# A minibinder interface on a Syntrophothermus GCN5-related N-acetyltransferase

The binder covered a helix of this acetyltransferase, the glycine-rich loop that follows it, and a neighbouring charged loop. Small nonpolar side chains lined the middle of this surface, with acidic residues on one flank and basic residues on the other. All structures and binding effects described here were computed, not measured.

Target sequence: MREPRFTVREAKAEDVHAMLGLWAATPGIGLGVGDDEEDLKRFIARNPRTCLVAWKGGILAGAVVGGFDGRRGYLYHLAVRKDYQSQGIGKALVAEVLDRFREIGARRVHLLVFTTNQQAVAFYTRLGWRLRQDVLVASWDCEPGKDCGC

Starting binder, 92 residues: SISLIDLMNMSEEESKAALRKLGIKNKRAFYFLLYLVDELRERKKAGMSDEEIERAFREDPSARQEAKENEKFISKDLSDKEKDVFESLISQ

Structure prediction before any mutation:
């Protein structure tokens, strides 16, 4: 069996630049409120065990951030660089982050996926995630009608 | 005018400042351009000259195709002025 050519580790503040680049290059990933560089550094500092990166040959091949609010875990921004897809990186990132959620006491982990992103829906379903149709997501814009520049 | 090669030769903080000075304010466009610059930096670390890197980027069908696909995806959310700057940078 061939050894993996990518390394999964905890994300650090210095990875945020590259993570934002990967997400920006990934059409199915929203970049909005809470996705400024300082927001993400703060998110990682609060959730050091559940924010992961996969590096391959000096290039960021994949990333995921996750948070535990004391009740539930939440997974965000899973992305694998297009030319590294189908090499098991996404599966490895999800498997590792779920193990870490279990270790910190999360008993259920949620994620949100756009309904138009059927590739991601199929990916998560294949990994055993259960799609829910009994809840809605409602959002409140705390700074309505303006780009806050945060 | 500043090129992606020029940005590659700056520090990370200098390249960010240069993009902001050019008027790139949209978050996705900003970080996508830095993503491209980082790819060029990896080629330089691998020993390619600036001329080799520029030629490879201009002539590599897969790199040009990725940039064009993201250009269309990203540009739809940009103002006309920002779009002109963004497209100028990635068409080099």
């Amino acid at each position: 069996m061939r050894e993996p050519r990518f390394t999964v580790r905890e994300a650090k503040a210095e990875d945020v630049h590259a993570m934002l680049g990967l997400w920006a290059a990934t059409p199915g990933i929203g970049l909005g409120v809470g996705d400024d560089e300082e927001d993400l550094k703060r998110f990682i500092a609060r959730n050091p065990r559940t924010c992961l990166v996969a590096w391959k040959g000096g290039i960021l091949a994949g990333a995921v951030v996750g948070g535990f609010d004391g009740r539930r875990g939440y997974l965000y921004h899973l992305a694998v660089r297009k030319d590294y897809q189908s090499q098991g990186i996404g599966k490895a990132l999800v498997a590792e982050v779920l193990d870490r959620f279990r270790e910190i006491g999360a008993r259920r982990v949620h994620l949100l996926v756009f309904t138009t992103n059927q590739q991601a829906v199929a990916f998560y379903t294949r990994l055993g995630w259960r799609l829910r149709q009994d809840v809605l997501v409602a959002s409140w814009d705390c700074e309505p009608g303006k780009d806050c520049g945060c | 005018s500043i090129s992606l090669i020029d940005l590659m030769n700056m520090s990370e903080e200098e390249s960010k400042a240069a993009l902001r000075k050019l008027g790139i304010k949209n978050k996705r466009a900003f970080y996508f351009l830095l993503y491209l610059v980082d790819e060029l930096r990896e080629r330089k670390k691998a020993g390619m000259s600036d001329e080799e890197i520029e030629r490879a980027f201009r002539e590599d069908p897969s790199a040009r195709q990725e940039a064009k696909e993201n250009e269309k995806f990203i540009s739809k959310d940009l103002s006309d002025k920002e779009k002109d700057v963004f497209e100028s940078l990635i068409s080099q």

The binder's third helix lay across target residues H17 to A25 and reached the loop around target L31. Its second helix approached target H17 and E37, and its fifth approached target P27 and K82. Each mutant was built from the best design to that point, called the current lead, and compared with it.

## The central helix

Mutant R28W/F32Y/Y35E/E42Y was predicted to be a severely compromised binder. Binder R28 had hydrogen-bonded to the backbone of target W23, A24 and I29, while binder F32 rested on target A25, Y35 on target G21, L22 and A25, and E42 on target G58. No reliable bound arrangement emerged for the mutant. Extra bulk and a new charge against this nonpolar patch were plausible causes, but the edits could not be separated. The starting design remained the current lead.

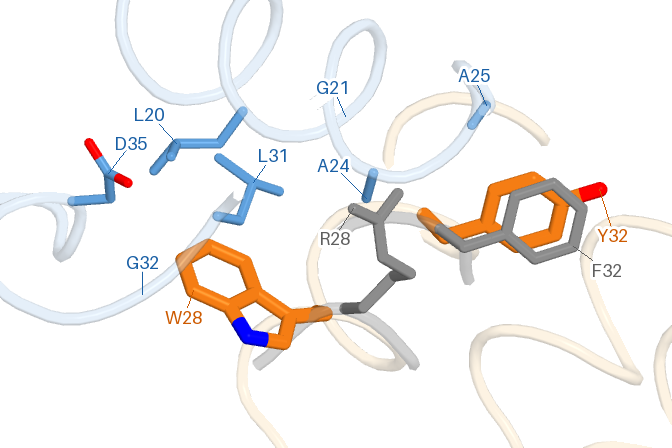
Binder edits R28W and F32Y near target A24, A25 and L31, with old side chains in gray, new ones in orange and target residues in blue. Here and below, any dashes link polar atoms that lie close in one sampled model; the text goes by what most predictions agree on, which may be fewer bonds.

What D38T produced was weaker predicted binding. Binder D38 had hydrogen-bonded to target H17, which threonine only grazed. Binder Y35 also lost target L22 and binder E42 lost target G58, although binder Y31 gained a backbone hydrogen bond to target E37. The carboxylate was probably the better partner for the histidine, and it was retained.

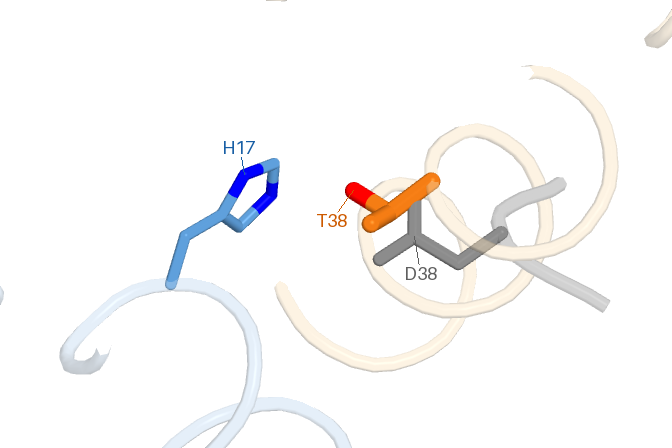
Binder edit D38T beside target H17.

The K25N/R28K/S49T/E71R mutant looked like a step backward in the predictions. Only binder position 28 made steady contact, and lysine there kept arginine's backbone partners while adding target T26. However, the binder shifted: its K27 and Y31 gained packing on the target loop, while its E12 stopped packing on target H17 and its Y35 lost target L22 and the hydrogen bond to target R81. No single edit could be blamed, and none was kept.

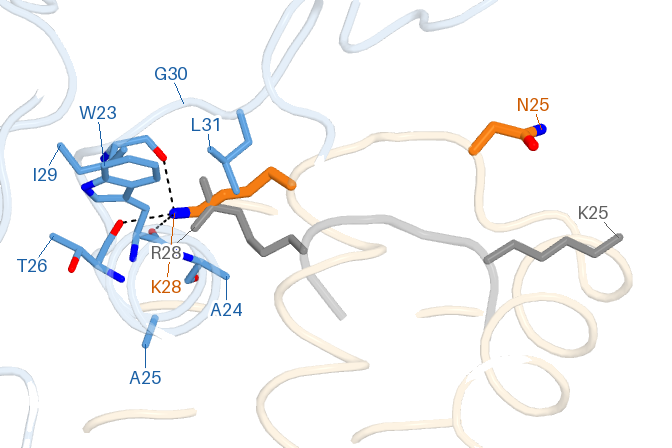
Binder edits R28K and K25N, with target W23, A24, T26 and I29.

Mutant Y35L/D38R/E39Q/E69R behaved as a much poorer binder in the model. Leucine at binder position 35 reached only target G21, giving up the ring's wider coverage. Binder R38 still hydrogen-bonded to target H17, but Q39 and R69 lost the salt bridges to target R81 and K82, respectively. Reduced packing and the loss of complementary charge probably acted together, and the set was discarded.

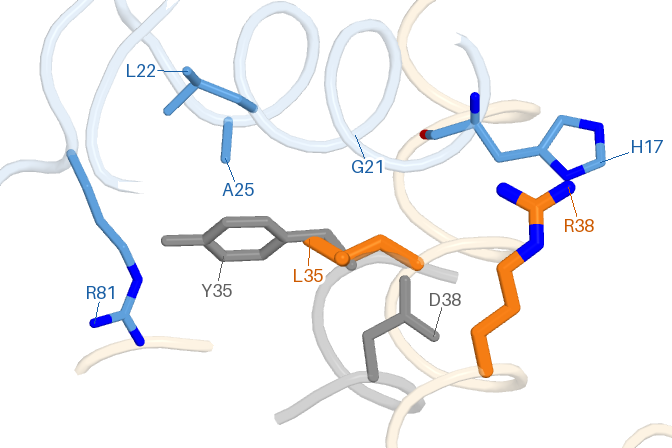
Binder edits Y35L and D38R, with target H17, G21, L22, A25 and R81.

## The end of the target helix and its adjoining loop

F73R produced tighter predicted binding. Phenylalanine, in the binder's fifth helix, had packed against target P27. Arginine preserved that contact and added a hydrogen bond to the backbone of target A24, while binder K27 gained packing on target L31. Carbonyls at the end of a helix often lack partners, so a long side chain with a hydrogen-donating tip plausibly suited this spot. This mutant became the current lead.

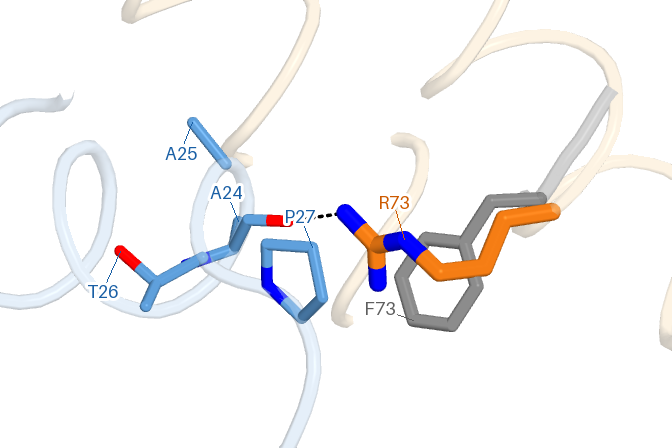
Binder edit F73R beside target A24 and P27.

The R28Y/F32D/R73M/I74Y mutant appeared to be a large step backward in predicted binding. It removed both arginines that bonded to the target backbone, placed a carboxylate where binder F32 had covered target A25, and enlarged binder I74, which had only brushed target A24. The complex could not be modelled with confidence, so the individual effects stayed unknown and the current lead was unchanged.

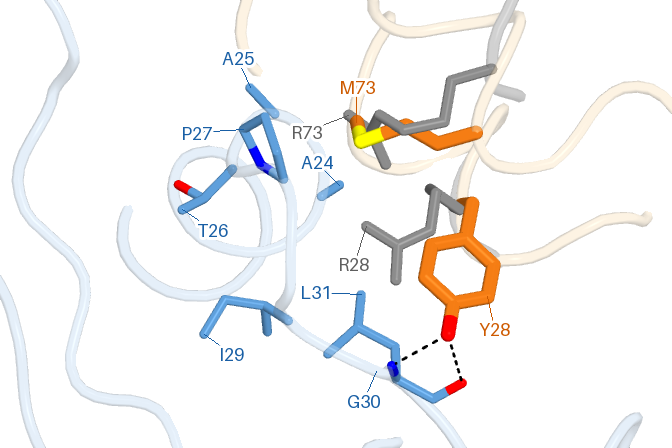
Binder edits R28Y and R73M, with target A24, P27, I29 and L31.

## The flanks of the interface

Mutant E66V was predicted to bind about as well as the current lead. Glutamate and valine at this binder position both made only glancing contact with target K82, suggesting that the charge contributed little. Binder K27 lost its packing on target L31 without evident cost. The edit was not adopted here.

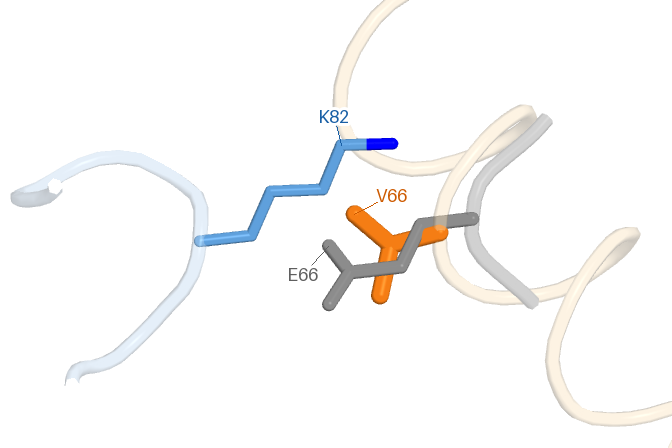
Binder edit E66V near target K82.

What E12L/K27P/R28M/E69G produced was essentially unaltered predicted binding. Binder L12 packed on target H17 without glutamate's hydrogen bond, but also without its unfavorable proximity to target E37. Binder P27 gave up the salt bridge to target D36 and the backbone bond to target G32, and binder G69 lost target K82. Binder M28 traded backbone bonds for packing on target A24, G30 and L31. Either these polar contacts mattered little or gains offset their loss. The current lead stood.

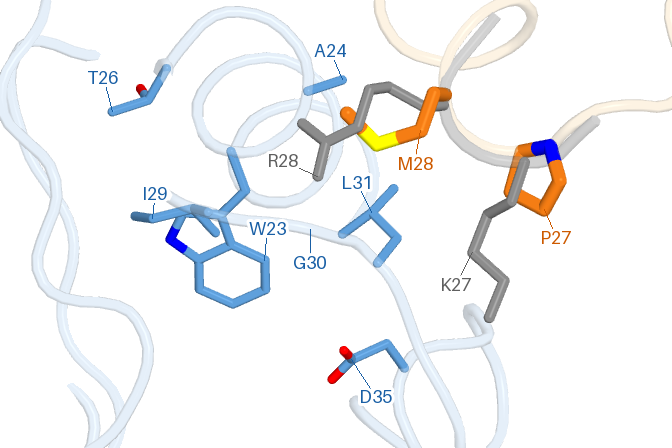
Binder edits R28M and K27P, with target A24, G30, L31 and D35.

The S62Y mutant looked like a wash in the predictions. Binder S62 had made no lasting contact, and the larger tyrosine only skimmed target K82 and D83, apparently too lightly to matter. Serine stayed for the time being.

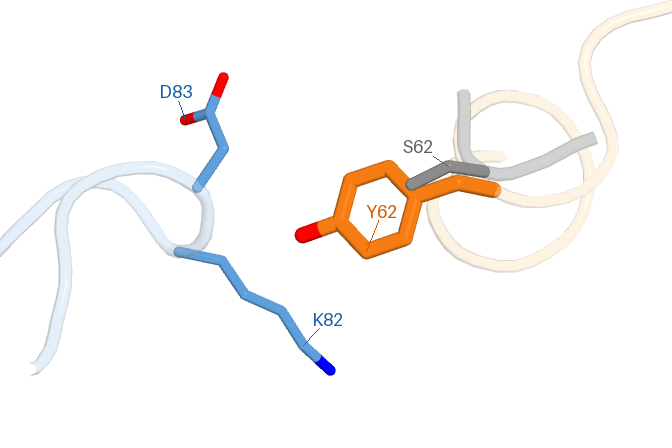
Binder edit S62Y near target K82 and D83.

## Contacts along the target helix

Mutant R28H/Y31H/Y35A/E69V behaved as a severely compromised binder in the calculations. Binder Y31 had packed on target L20 and hydrogen-bonded to target E37, and binder Y35 had spanned target G21 to R81. Shrinking both tyrosines, along with editing binder R28 and E69, left no dependable model of the complex. Loss of the central aromatic surface was a likely but unisolated cause, and the edits were dropped.

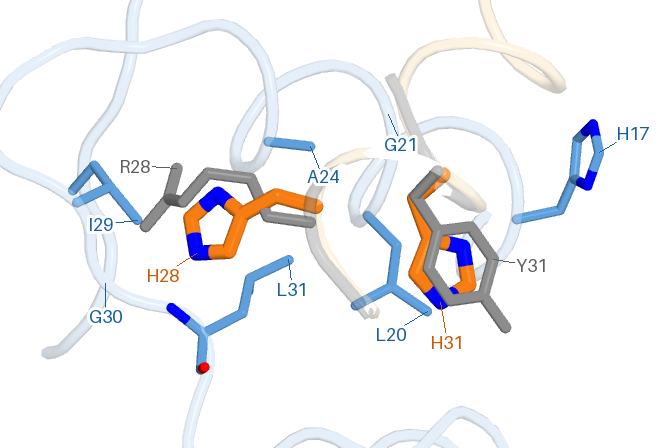
Binder edits R28H and Y31H, with target L20, A24, I29 and L31.

R73P produced weaker predicted binding. Proline lost both the hydrogen bond to target A24 and the packing on target P27. Binder R28 also slipped off target L31, though binder F32 gained contact with target A24. Proline is short, cannot donate a hydrogen bond and tends to disturb helices, any of which could explain the result. Arginine was kept.

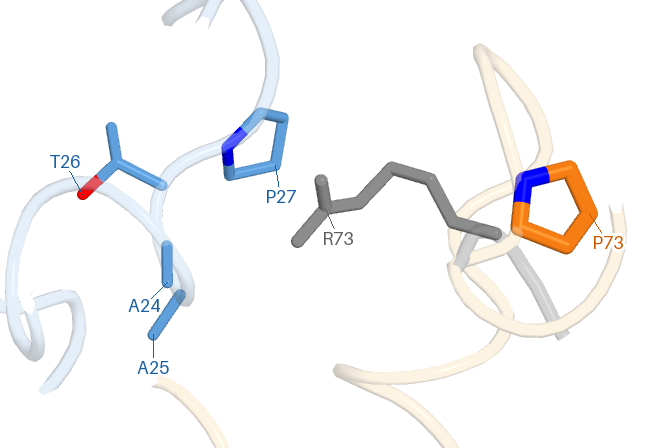
Binder edit R73P beside target A24 and P27.

The R28M mutant came out roughly level with the current lead in predicted binding. Methionine could not reproduce arginine's bonds to the backbone of target W23, A24 and I29, but it packed on target A24, G30 and L31. Binder E12 also no longer sat close to target E37. The backbone bonds thus seemed replaceable by a flexible nonpolar chain, although the current lead retained R28.

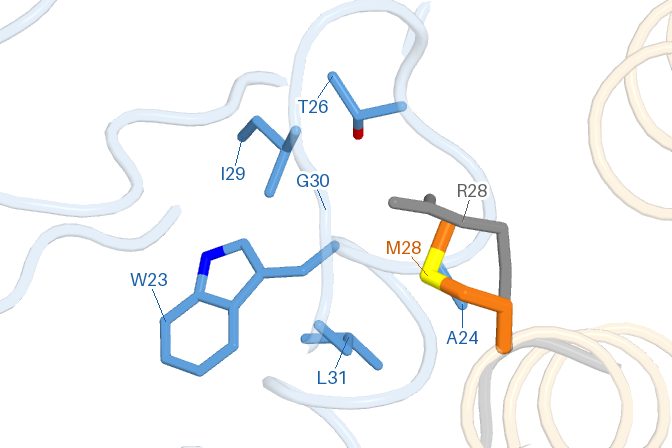
Binder edit R28M, with target W23, A24, I29, G30 and L31.

## Target H17 and the charged margins

Mutant L34M was modelled as equivalent to the current lead. Leucine and methionine at this binder position both packed on target H17, so either nonpolar chain appeared adequate. Binder E12 lost its proximity to target E37 and binder K27 its packing on target L31, with no net effect. The edit was not carried forward.

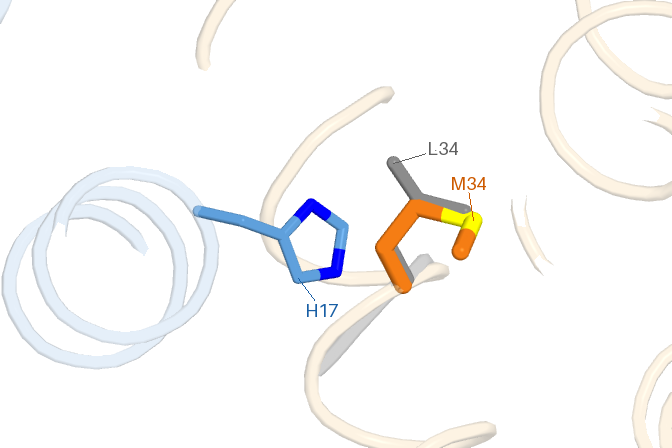
Binder edit L34M beside target H17.

What E12N produced was little change in predicted binding. Asparagine still packed on target H17, losing both the hydrogen bond to it and the like-charge approach to target E37. These changes may have cancelled, or both may have been minor. Binder E12 remained.

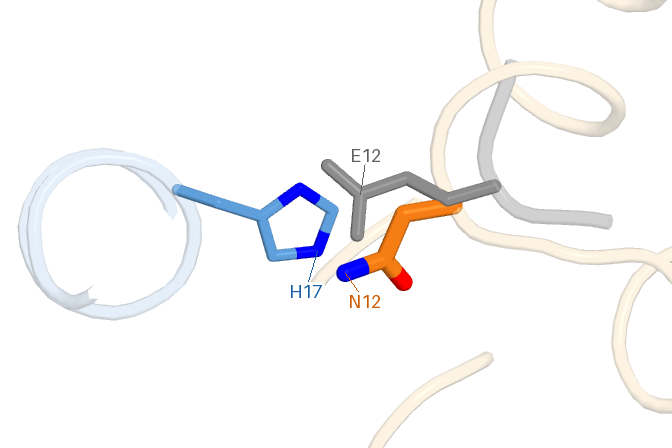
Binder edit E12N beside target H17.

The E12K/R28A/Y31E/Y35R mutant looked like a major setback in the predictions. Alanine removed binder R28's reach into the target loop, and both central tyrosines became charged. In the earlier arrangement, binder E31 would have faced target L20 and E37, and binder R35 would have approached target R81, inviting repulsion at both sites. This was only an inference, since no trustworthy placement was obtained. None of the edits was kept.

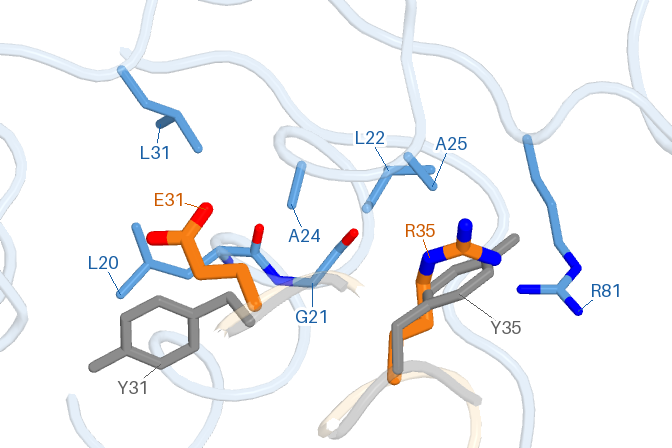
Binder edits Y35R and Y31E, superimposed on the earlier design's pose, with target L20, G21, A25 and R81.

Mutant E12Q/E39D/S62Y/E66V behaved as an improved binder in the model. Binder Q12 packed on target H17, without the old hydrogen bond or the negative charge near target E37, and binder D39 preserved the salt bridge to target R81. Binder Y62 now packed on target D83 and hydrogen-bonded to its backbone, while binder V66 made no steady contact. S62Y and E66V had each been neutral alone, so the gain could have come from the other edits or from the combination. All four were carried into the new current lead.

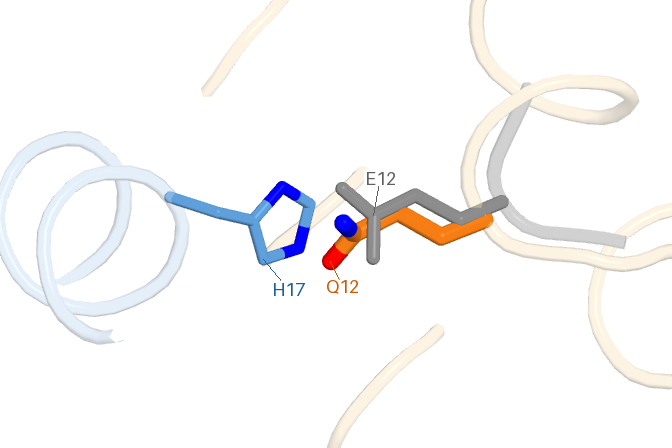
Binder edit E12Q beside target H17.

## The glycine-rich loop and the central patch

Q12M/K27I/R28Q/E69D produced weaker predicted binding. Binder M12 still packed on target H17. Binder I27 kept contact with target L31 and D35 but lost the bonds to target G32 and D36, and binder Q28 held target I29 and L31 but lost W23 and A24. The shorter binder D69 no longer reached target K82. Comparable polar losses had been tolerated alongside R28M, so glutamine's poorer packing may have mattered, though no mutant isolated it. The current lead was retained.

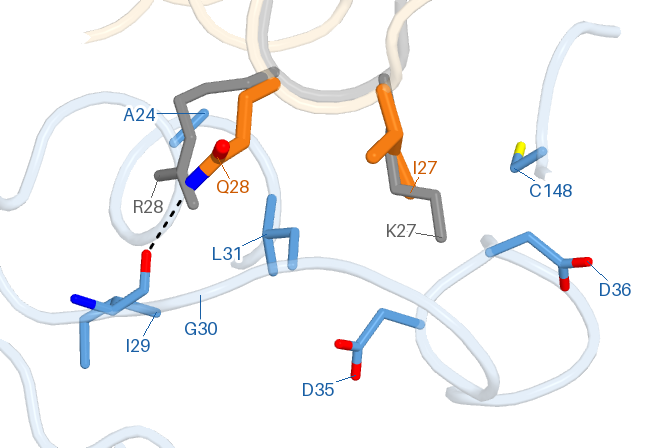
Binder edits R28Q and K27I, with target I29, L31, D35 and D36.

The Y35F mutant appeared to be a wash in predicted binding. Phenylalanine kept the packing on target G21, L22, A25 and R81, losing only the hydrogen bond to R81. The ring, more than its hydroxyl, therefore seemed to be the useful part of binder Y35. Tyrosine was left in place.

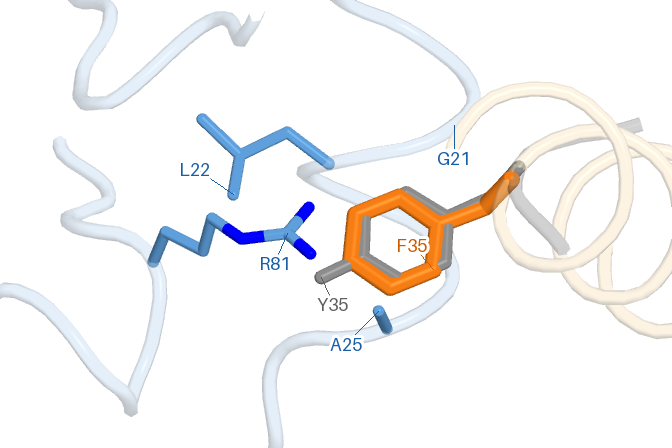
Binder edit Y35F, with target G21, L22, A25 and R81.

## The resulting interface

The best design overall carried E12Q, E39D, S62Y, E66V and F73R. It was predicted to bind far better than the starting design, with a confidently modelled interface.

Final binder: SISLIDLMNMSQEESKAALRKLGIKNKRAFYFLLYLVDDLRERKKAGMSDEEIERAFREDPYARQVAKENEKRISKDLSDKEKDVFESLISQ

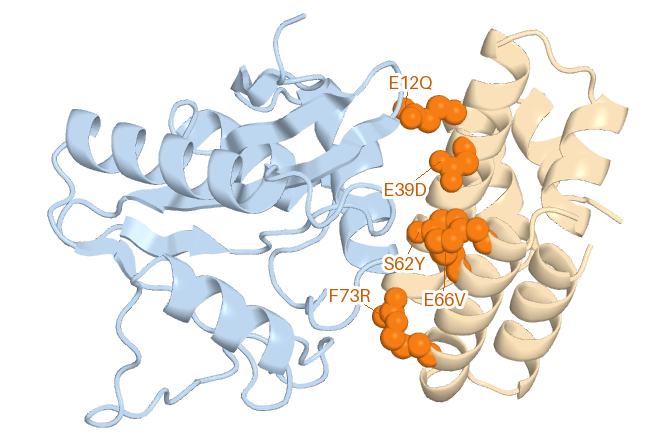
The whole final complex, with the target in pale blue, the binder in pale orange and side chains that differ from the start as orange spheres.

The predictions favored an aromatic centre, with binder Y31 on target L20, F32 on target A25, and tyrosine or phenylalanine at binder position 35 over target G21, L22 and A25. At the end of the target helix, they favored arginine at binder position 73, reaching the backbone of target A24 while packing on P27. Binder position 28 suited a long, flexible chain, either arginine or methionine, against target A24 and L31.

Around target H17, the models preferred aspartate to threonine at binder position 38, accepted leucine or methionine at 34, and tolerated several side chains at 12. The best design also paired binder D39 and E69 with target R81 and K82, binder K16 and K27 with target E37 and D36, and binder Y62 with target D83, although none of these pairings was shown to be essential alone.

The predictions argued against proline at binder position 73 and against shrinking or charging the central aromatic residues, or placing rings at binder position 28. The last two cautions rested only on mutants carrying several edits at once.